# Designing a minibinder against a RelE/ParE family toxin

One glutamate stood out at this site, a negative charge on a β-strand between a valine and a tyrosine. It belonged to the target, a type II toxin-antitoxin system RelE/ParE family toxin from Aurantiacibacter xanthus.

Target sequence: MLAKNVQLCDRGMRLIGRPLLLRMAEDADENLQDDLRAFAAEVETASWNSSKSLKRAFPEARIEGRRALVDLDERHCAVIIVDYERSVTVVEYAGLRAEYQTAAATAAKSGRRK

Starting binder: DEKEEFLEELYEILEDLFGEDKELRKAVKKIFKEIVEILKKPPTETSKDEFVEVFHELKKIIKKFPESKEPLEKFKDKIIDFILKN

This is the structural model for those sequences.
Amino acid sequence: MLAKNVQLCDRGMRLIGRPLLLRMAEDADENLQDDLRAFAAEVETASWNSSKSLKRAFPEARIEGRRALVDLDERHCAVIIVDYERSVTVVEYAGLRAEYQTAAATAAKSGRRK
Amino acid sequence: DEKEEFLEELYEILEDLFGEDKELRKAVKKIFKEIVEILKKPPTETSKDEFVEVFHELKKIIKKFPESKEPLEKFKDKIIDFILKN
Repeated sequence: MLAKNVQLCDRGMRLIGRPLLLRMAEDADENLQDDLRAFAAEVETASWNSSKSLKRAFPEARIEGRRALVDLDERHCAVIIVDYERSVTVVEYAGLRAEYQTAAATAAKSGRRK
Repeated sequence: DEKEEFLEELYEILEDLFGEDKELRKAVKKIFKEIVEILKKPPTETSKDEFVEVFHELKKIIKKFPESKEPLEKFKDKIIDFILKN
């Protein structure tokens, strides 16, 4: 007998940092707004228990430790931090992917120029 | 209390930056003051979202002052840990 009780009604992941998504959406066209809405809904309904289940939802995600970079469209990304034990996802960044990666690359090169 | 310990941990991370560039010190102190203001609010979903908005500002500082990357990434990680804990 499969007992699906109230405890098994998945509440999904808690999504913290939604204002970063909203800030991006304010300047976004309708397609990006739809992608952002779909991204938030996917996270909030997810039952991720490991990076493998996260990767199943976002196959092209780049995962490093508890961080995952998820492409929203050809030019935009969100970077999230996932706590699988507490089922919480924190948005660390939302915006142009080039601006996220360029800042990281510039910092690394500046530290090594000597 | 937990808020005071959190603020002390954050301040310790930032101390390494206070002796550096004057502009960097000013930017870092502004960020710290913003965290203090957020902590004055009840611990709700709204206050947690406000912590995350600080991450955008931290990224701008790191872009302008690459030497601040390690301390400010630790600073950000402490904020994330606080959010997850509460």

The glutamate was the target's Glu92, and an 86-residue helical minibinder faced it and the surrounding surface with helices 3 and 4. All structures and binding effects here came from prediction, with nothing measured at the bench. Every mutation was in the binder, and each variant was built from and compared with the running best.

## 1. E45Q, K59L and K76G

The combined E45Q, K59L and K76G change hurt predicted binding. On helix 3, Glu45 had grazed the target's Arg14, while Lys59 lay against its Tyr93 and Tyr100. On helix 4, Lys76 had formed a salt bridge with target Glu92. Glycine cannot keep that bridge and tends to destabilize helices, but the variant could not be placed reliably and no mutation was isolated.

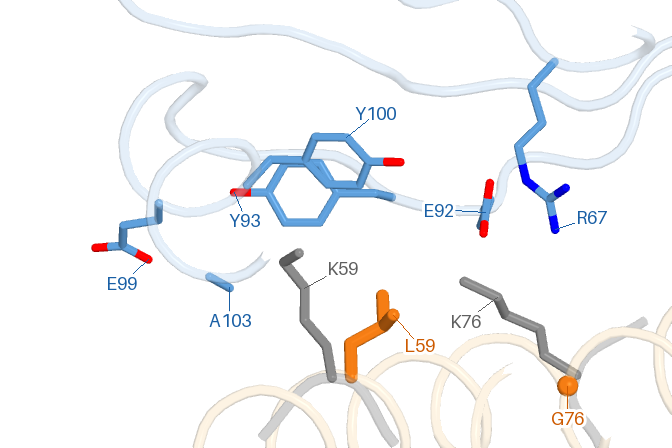
K59L and K76G overlaid on the earlier pose near target Arg67, Glu92, Tyr93 and Tyr100, with old side chains gray, new ones orange and target residues blue. Throughout, dashed lines are the polar contacts of just the one model drawn; the text goes by what most predictions agree on, which may be fewer bonds.

## 2. V52A

What V52A produced was essentially unaltered predicted binding. Val52, on helix 3, had rested against the target's Ile16, Gly17 and Leu20; alanine only brushed Gly17, Leu20 and Val91. A new salt bridge between binder Lys63 and target Glu99 may have offset the looser fit. The starting design remained the running best.

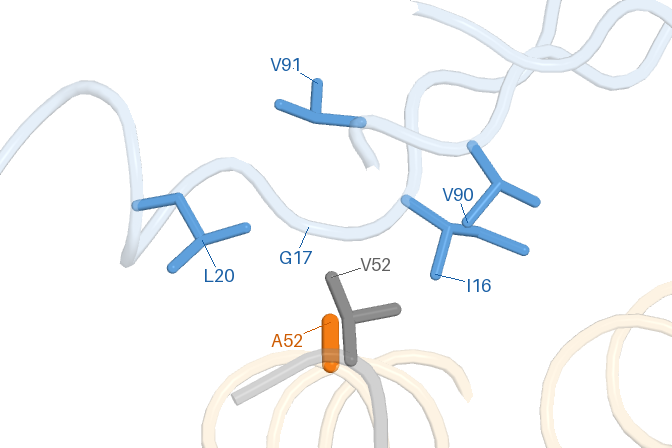
V52A beside target Ile16, Gly17, Leu20 and Val91.

## 3. F55R

In silico, F55R lowered affinity for the target. Phe55, on helix 3, had leaned on target Glu92, so arginine might have seemed a natural partner. Yet no dependable complex emerged, suggesting that the position needed a nonpolar ring more than a complementary charge.

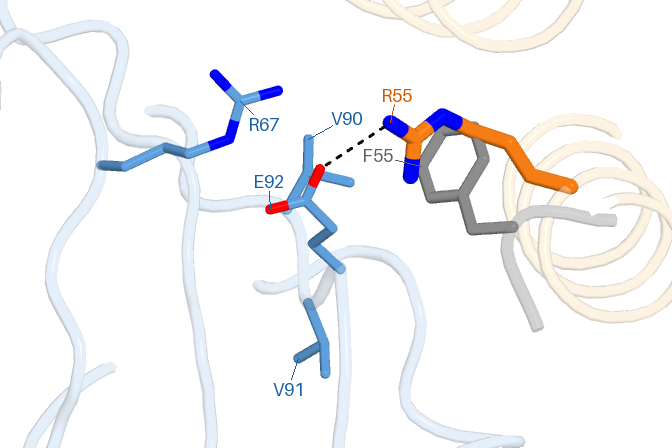
F55R near target Arg67, Val90, Val91 and Glu92.

## 4. F55A, I62A and D77N

The modelled grip of the F55A, I62A and D77N variant loosened. It lost the ring against target Glu92 and the helix 4 charge that bridged to target Arg66 and Arg67. Ile62 had no steady target contact, but may have supported the binder's fold. The new pose was uncertain, and the three effects could not be separated.

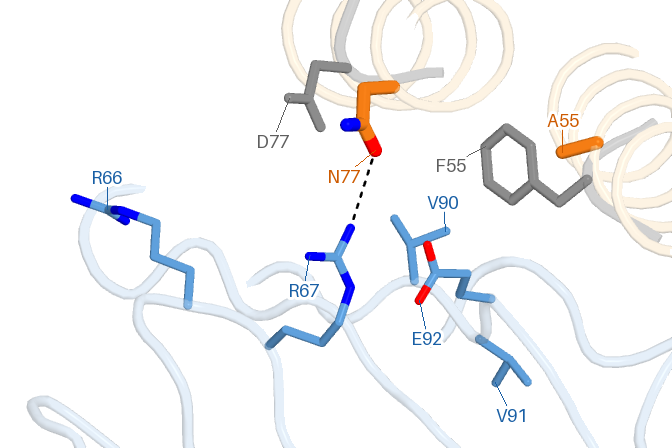
D77N and F55A near target Arg66, Arg67, Val90 and Glu92.

## 5. V52F and P66W

Following V52F and P66W, the binder was predicted to bind far less tightly. Phenylalanine may have crowded the target's Ile16, Gly17 and Leu20, where valine and alanine both fitted. Pro66 had no lasting target contact, though replacing it could have reshaped the loop between helices 3 and 4. With no trustworthy pose, both explanations stayed open.

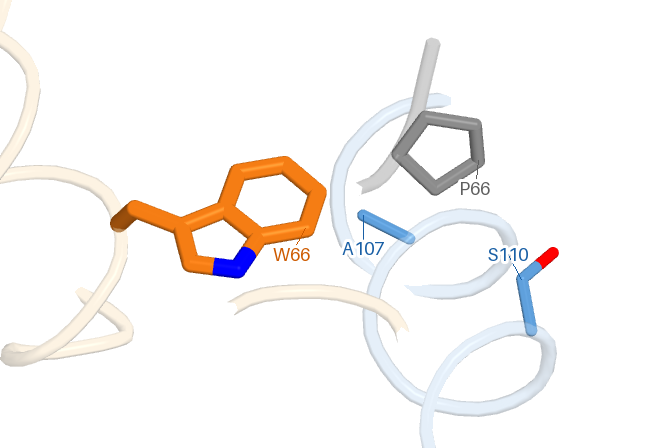
P66W overlaid on the earlier pose near target Ala107 and Ser110.

## 6. I80A

I80A on the binder sent predicted binding far below the running best. Ile80, on helix 4, had nestled against the target's Ile81, and with alanine the model found no convincing arrangement. Shortening the side chain probably left a gap in an important hydrophobic contact.

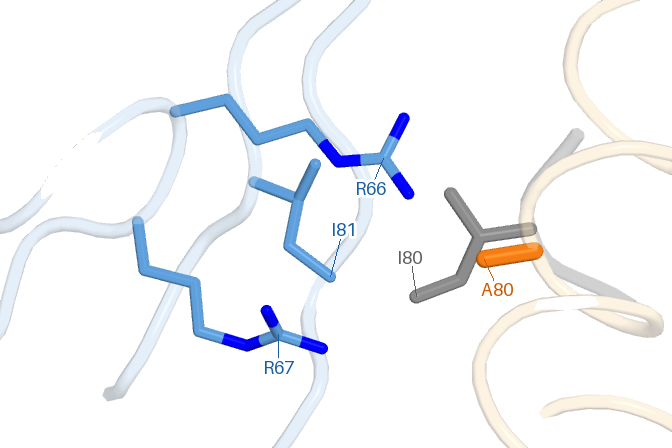
I80A overlaid on the earlier pose near target Arg66, Arg67 and Ile81.

## 7. E45D

The E45D change helped predicted binding. Where glutamate had only skimmed target Arg14, aspartate formed a salt bridge with it and also touched Ile16. The charge was the same, so the shorter side chain presumably held it in a better place. This variant became the running best.

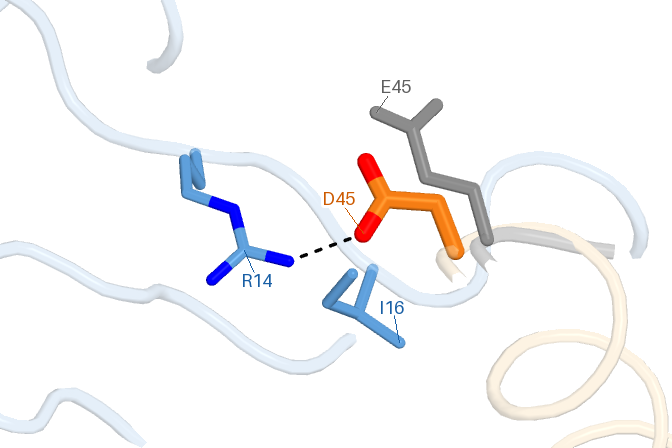
E45D beside target Arg14 and Ile16.

## 8. F55Y

What F55Y produced was much weaker predicted binding, with no well-defined pose. Tyrosine kept the ring that had lain against target Glu92 and added only a hydroxyl. Together with F55R, this suggested a snug space near the target's strand with little tolerance for extra length or polarity.

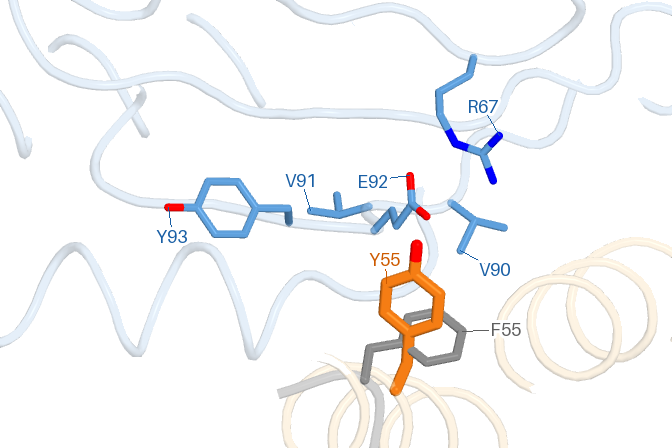
F55Y overlaid on the earlier pose near target Val90, Val91, Glu92 and Tyr93.

## 9. E53A and L84W

In silico, E53A with L84W sharply lowered affinity. Glu53, on helix 3, had touched target Pro19 and formed a salt bridge with Arg23. Leu84, on helix 4, had sat against target Asp83 and Val88, with a backbone hydrogen bond to Arg86. The lost charge or the bulky indole could each explain why the complex became uncertain.

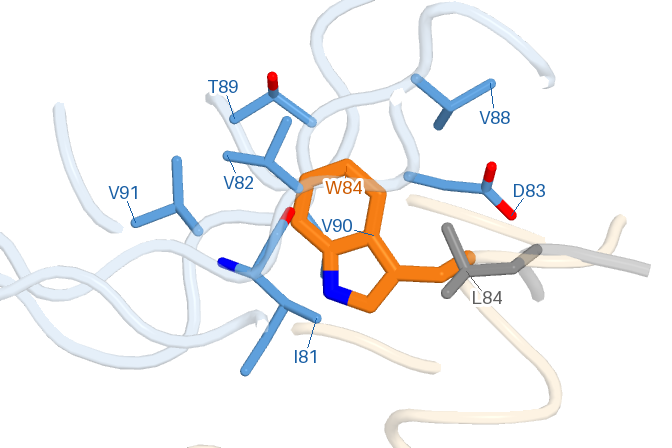
L84W overlaid on the earlier pose near target Ile81, Asp83, Val88 and Val90.

## 10. D49I, K76L and L84A

The computed grip of the D49I, K76L and L84A variant loosened greatly, leaving no credible pose. Asp49, on helix 3, had touched target Pro19 and hydrogen-bonded to the backbone of Gly17, a bond isoleucine's side chain cannot make. Leucine could not bridge to target Glu92, and alanine offered less surface to Val88. Any of these losses might have mattered.

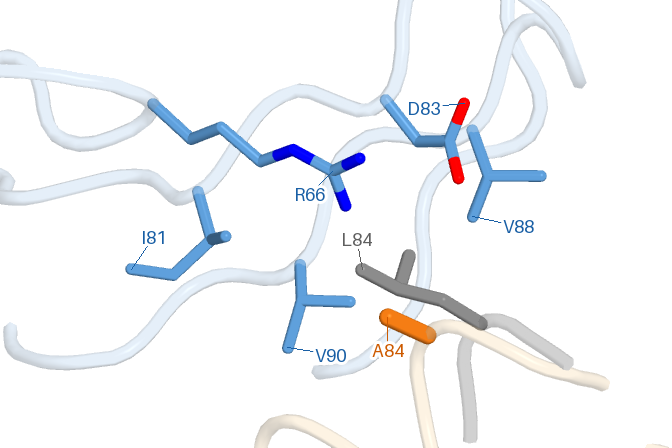
L84A overlaid on the earlier pose near target Ile81, Asp83 and Val88.

## 11. I83V

Following I83V, the binder was expected to bind less tightly. Ile83, on helix 4, had pressed against target Ile16, whereas valine, one carbon smaller, only grazed Ile16 and Val90. Binder Ile80 gained a contact with target Glu92, apparently too little to make up for the thinner hydrophobic packing.

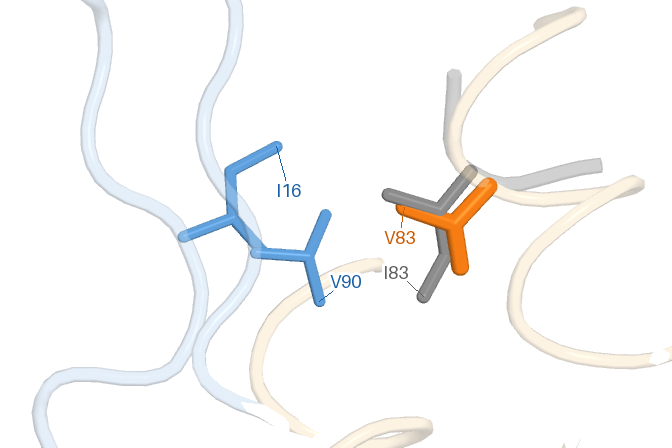
I83V beside target Ile16 and Val90.

## 12. E53Q, E73A and L84D

E53Q, E73A and L84D on the binder put predicted binding far down against the running best. Removing Glu73 from helix 4 should have eased repulsion from target Glu92. However, glutamine gave up the salt bridge to target Arg23, and aspartate brought a like charge toward target Asp83. No reliable pose showed which effect dominated.

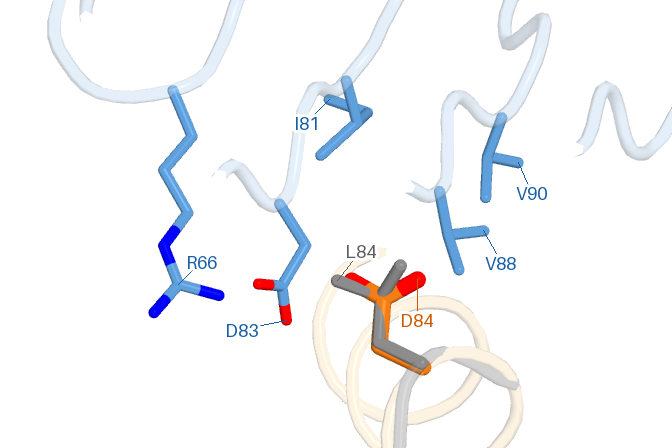
L84D overlaid on the earlier pose near target Arg66, Asp83 and Val88.

## 13. D49N and L84R

The D49N and L84R change badly hurt predicted binding, and the placement was again doubtful. Asparagine removed the charge beside target Gly17, while arginine replaced the nonpolar contact with target Val88. Larger, smaller and charged replacements for Leu84 had all fared poorly. That suggested leucine's size and hydrophobicity mattered, although each came with other mutations.

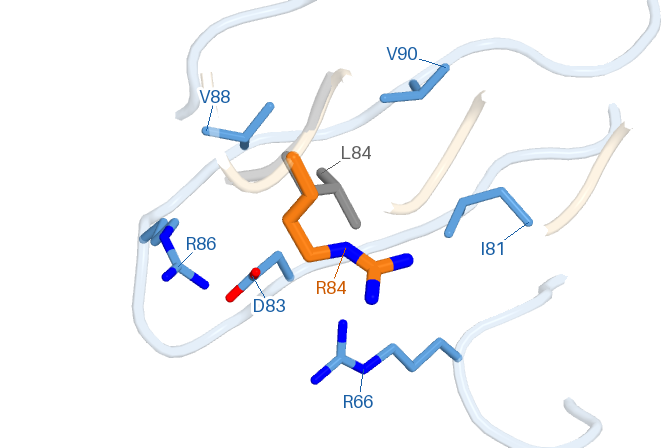
L84R overlaid on the earlier pose near target Asp83, Arg86 and Val88.

## 14. V52A and K59W

What V52A with K59W produced was much tighter predicted binding. Lys59 had touched only target Tyr93 in the running best; tryptophan spread across Tyr93, Glu99, Tyr100 and Ala103. Ala52 met target Gly17 and Pro19, leaving Leu20, which binder Phe55 now reached. The binder's Lys63 bridged to target Glu99 and its Ile83 met Val90, while its Glu53 lost contact with Pro19.

Since V52A alone had been neutral in the starting design, the broad indole was the likelier cause, though the two may have cooperated. Both were carried forward.

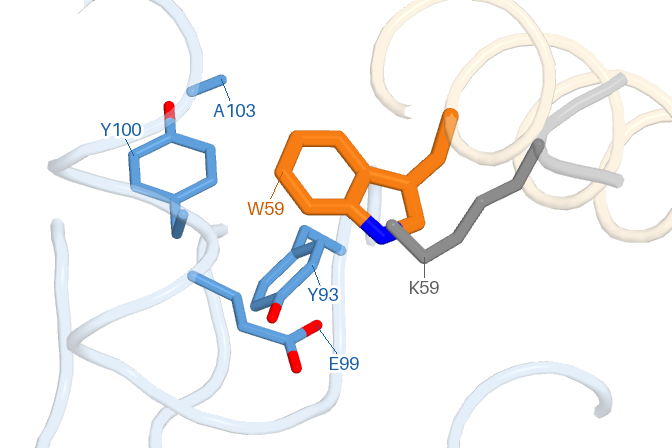
K59W among target Tyr93, Glu99, Tyr100 and Ala103.

## 15. T46D

In silico, T46D did not appreciably alter affinity. Neither threonine nor aspartate at this helix 3 position made steady contact with the target, so the added charge apparently had no partner. The mutation was not kept.

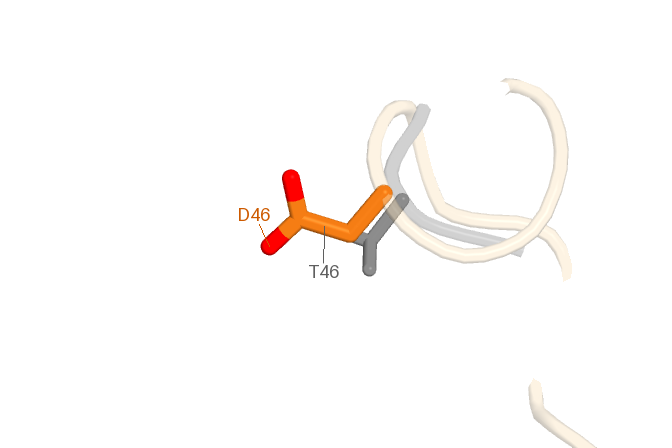
T46D, with no target residue close enough to draw.

## 16. K48L, H56Y and K69A

The modelled grip of the K48L, H56Y and K69A variant tightened. On helix 3, Leu48 kept lysine's contact with target Ile16 without its like charge near Arg14, and Tyr56 extended histidine's contact with target Arg23 to include Leu20. On helix 4, Ala69 met target Ala107, where lysine had touched Ala103 and Ala104. Binder Asn86 also gained a backbone hydrogen bond to target Arg14.

Less repulsion and broader packing plausibly contributed, but no mutation could take sole credit. All three joined the running best.

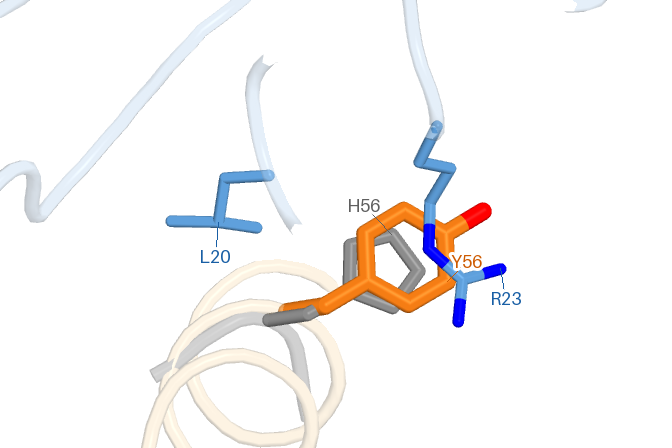
H56Y beside target Leu20 and Arg23.

## 17. K33N

Following K33N, the binder was predicted to bind about as tightly as the running best. This helix 2 position had no persistent target contact before or after, which probably explained the indifference. The mutation was left out.

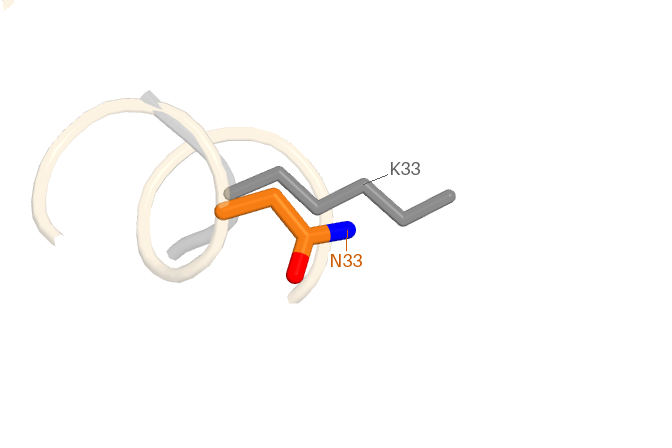
K33N, with no target residue near enough to show.

## What the target wants from a binder

The best design was variant 16, carrying E45D, K48L, V52A, H56Y, K59W and K69A. Its interface was confidently modelled, and its predicted binding far exceeded that of the start.

Final binder: DEKEEFLEELYEILEDLFGEDKELRKAVKKIFKEIVEILKKPPTDTSLDEFAEVFYELWKIIKKFPESAEPLEKFKDKIIDFILKN

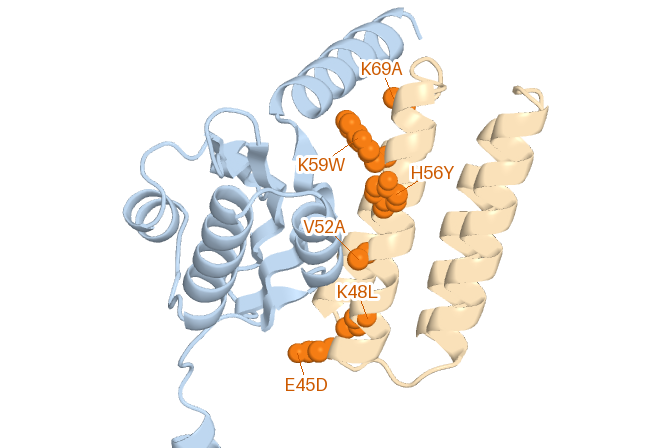
The final complex, with the target pale blue, the binder pale orange and side chains differing from the start as orange spheres.

The predictions favored a closely fitted nonpolar center. Binder Phe55 lay against target Leu20, Val90 and Glu92, Ile80 against Ile81, and Ile83 against Ile16 and Val90; single mutations supported each. Evidence from combined mutations favored leucine at binder positions 48 and 84, a small residue at 52, tyrosine at 56, and especially tryptophan at 59 against target Tyr93 and Tyr100.

Around that center, the models favored complementary charges. The binder's Asp45, Glu53, Asp77 and Asp81 paired with target Arg14, Arg23, Arg67 and Arg66, respectively, and its Lys63 and Lys76 with target Glu99 and Glu92. Binder Asp49 held the backbone of target Gly17. Of these, only position 45 was tested alone.

The predictions argued against shrinking the binder's Ile80 or Ile83, adding polarity at 55 and, less certainly, replacing Leu84, putting bulk at 52 or removing paired charges.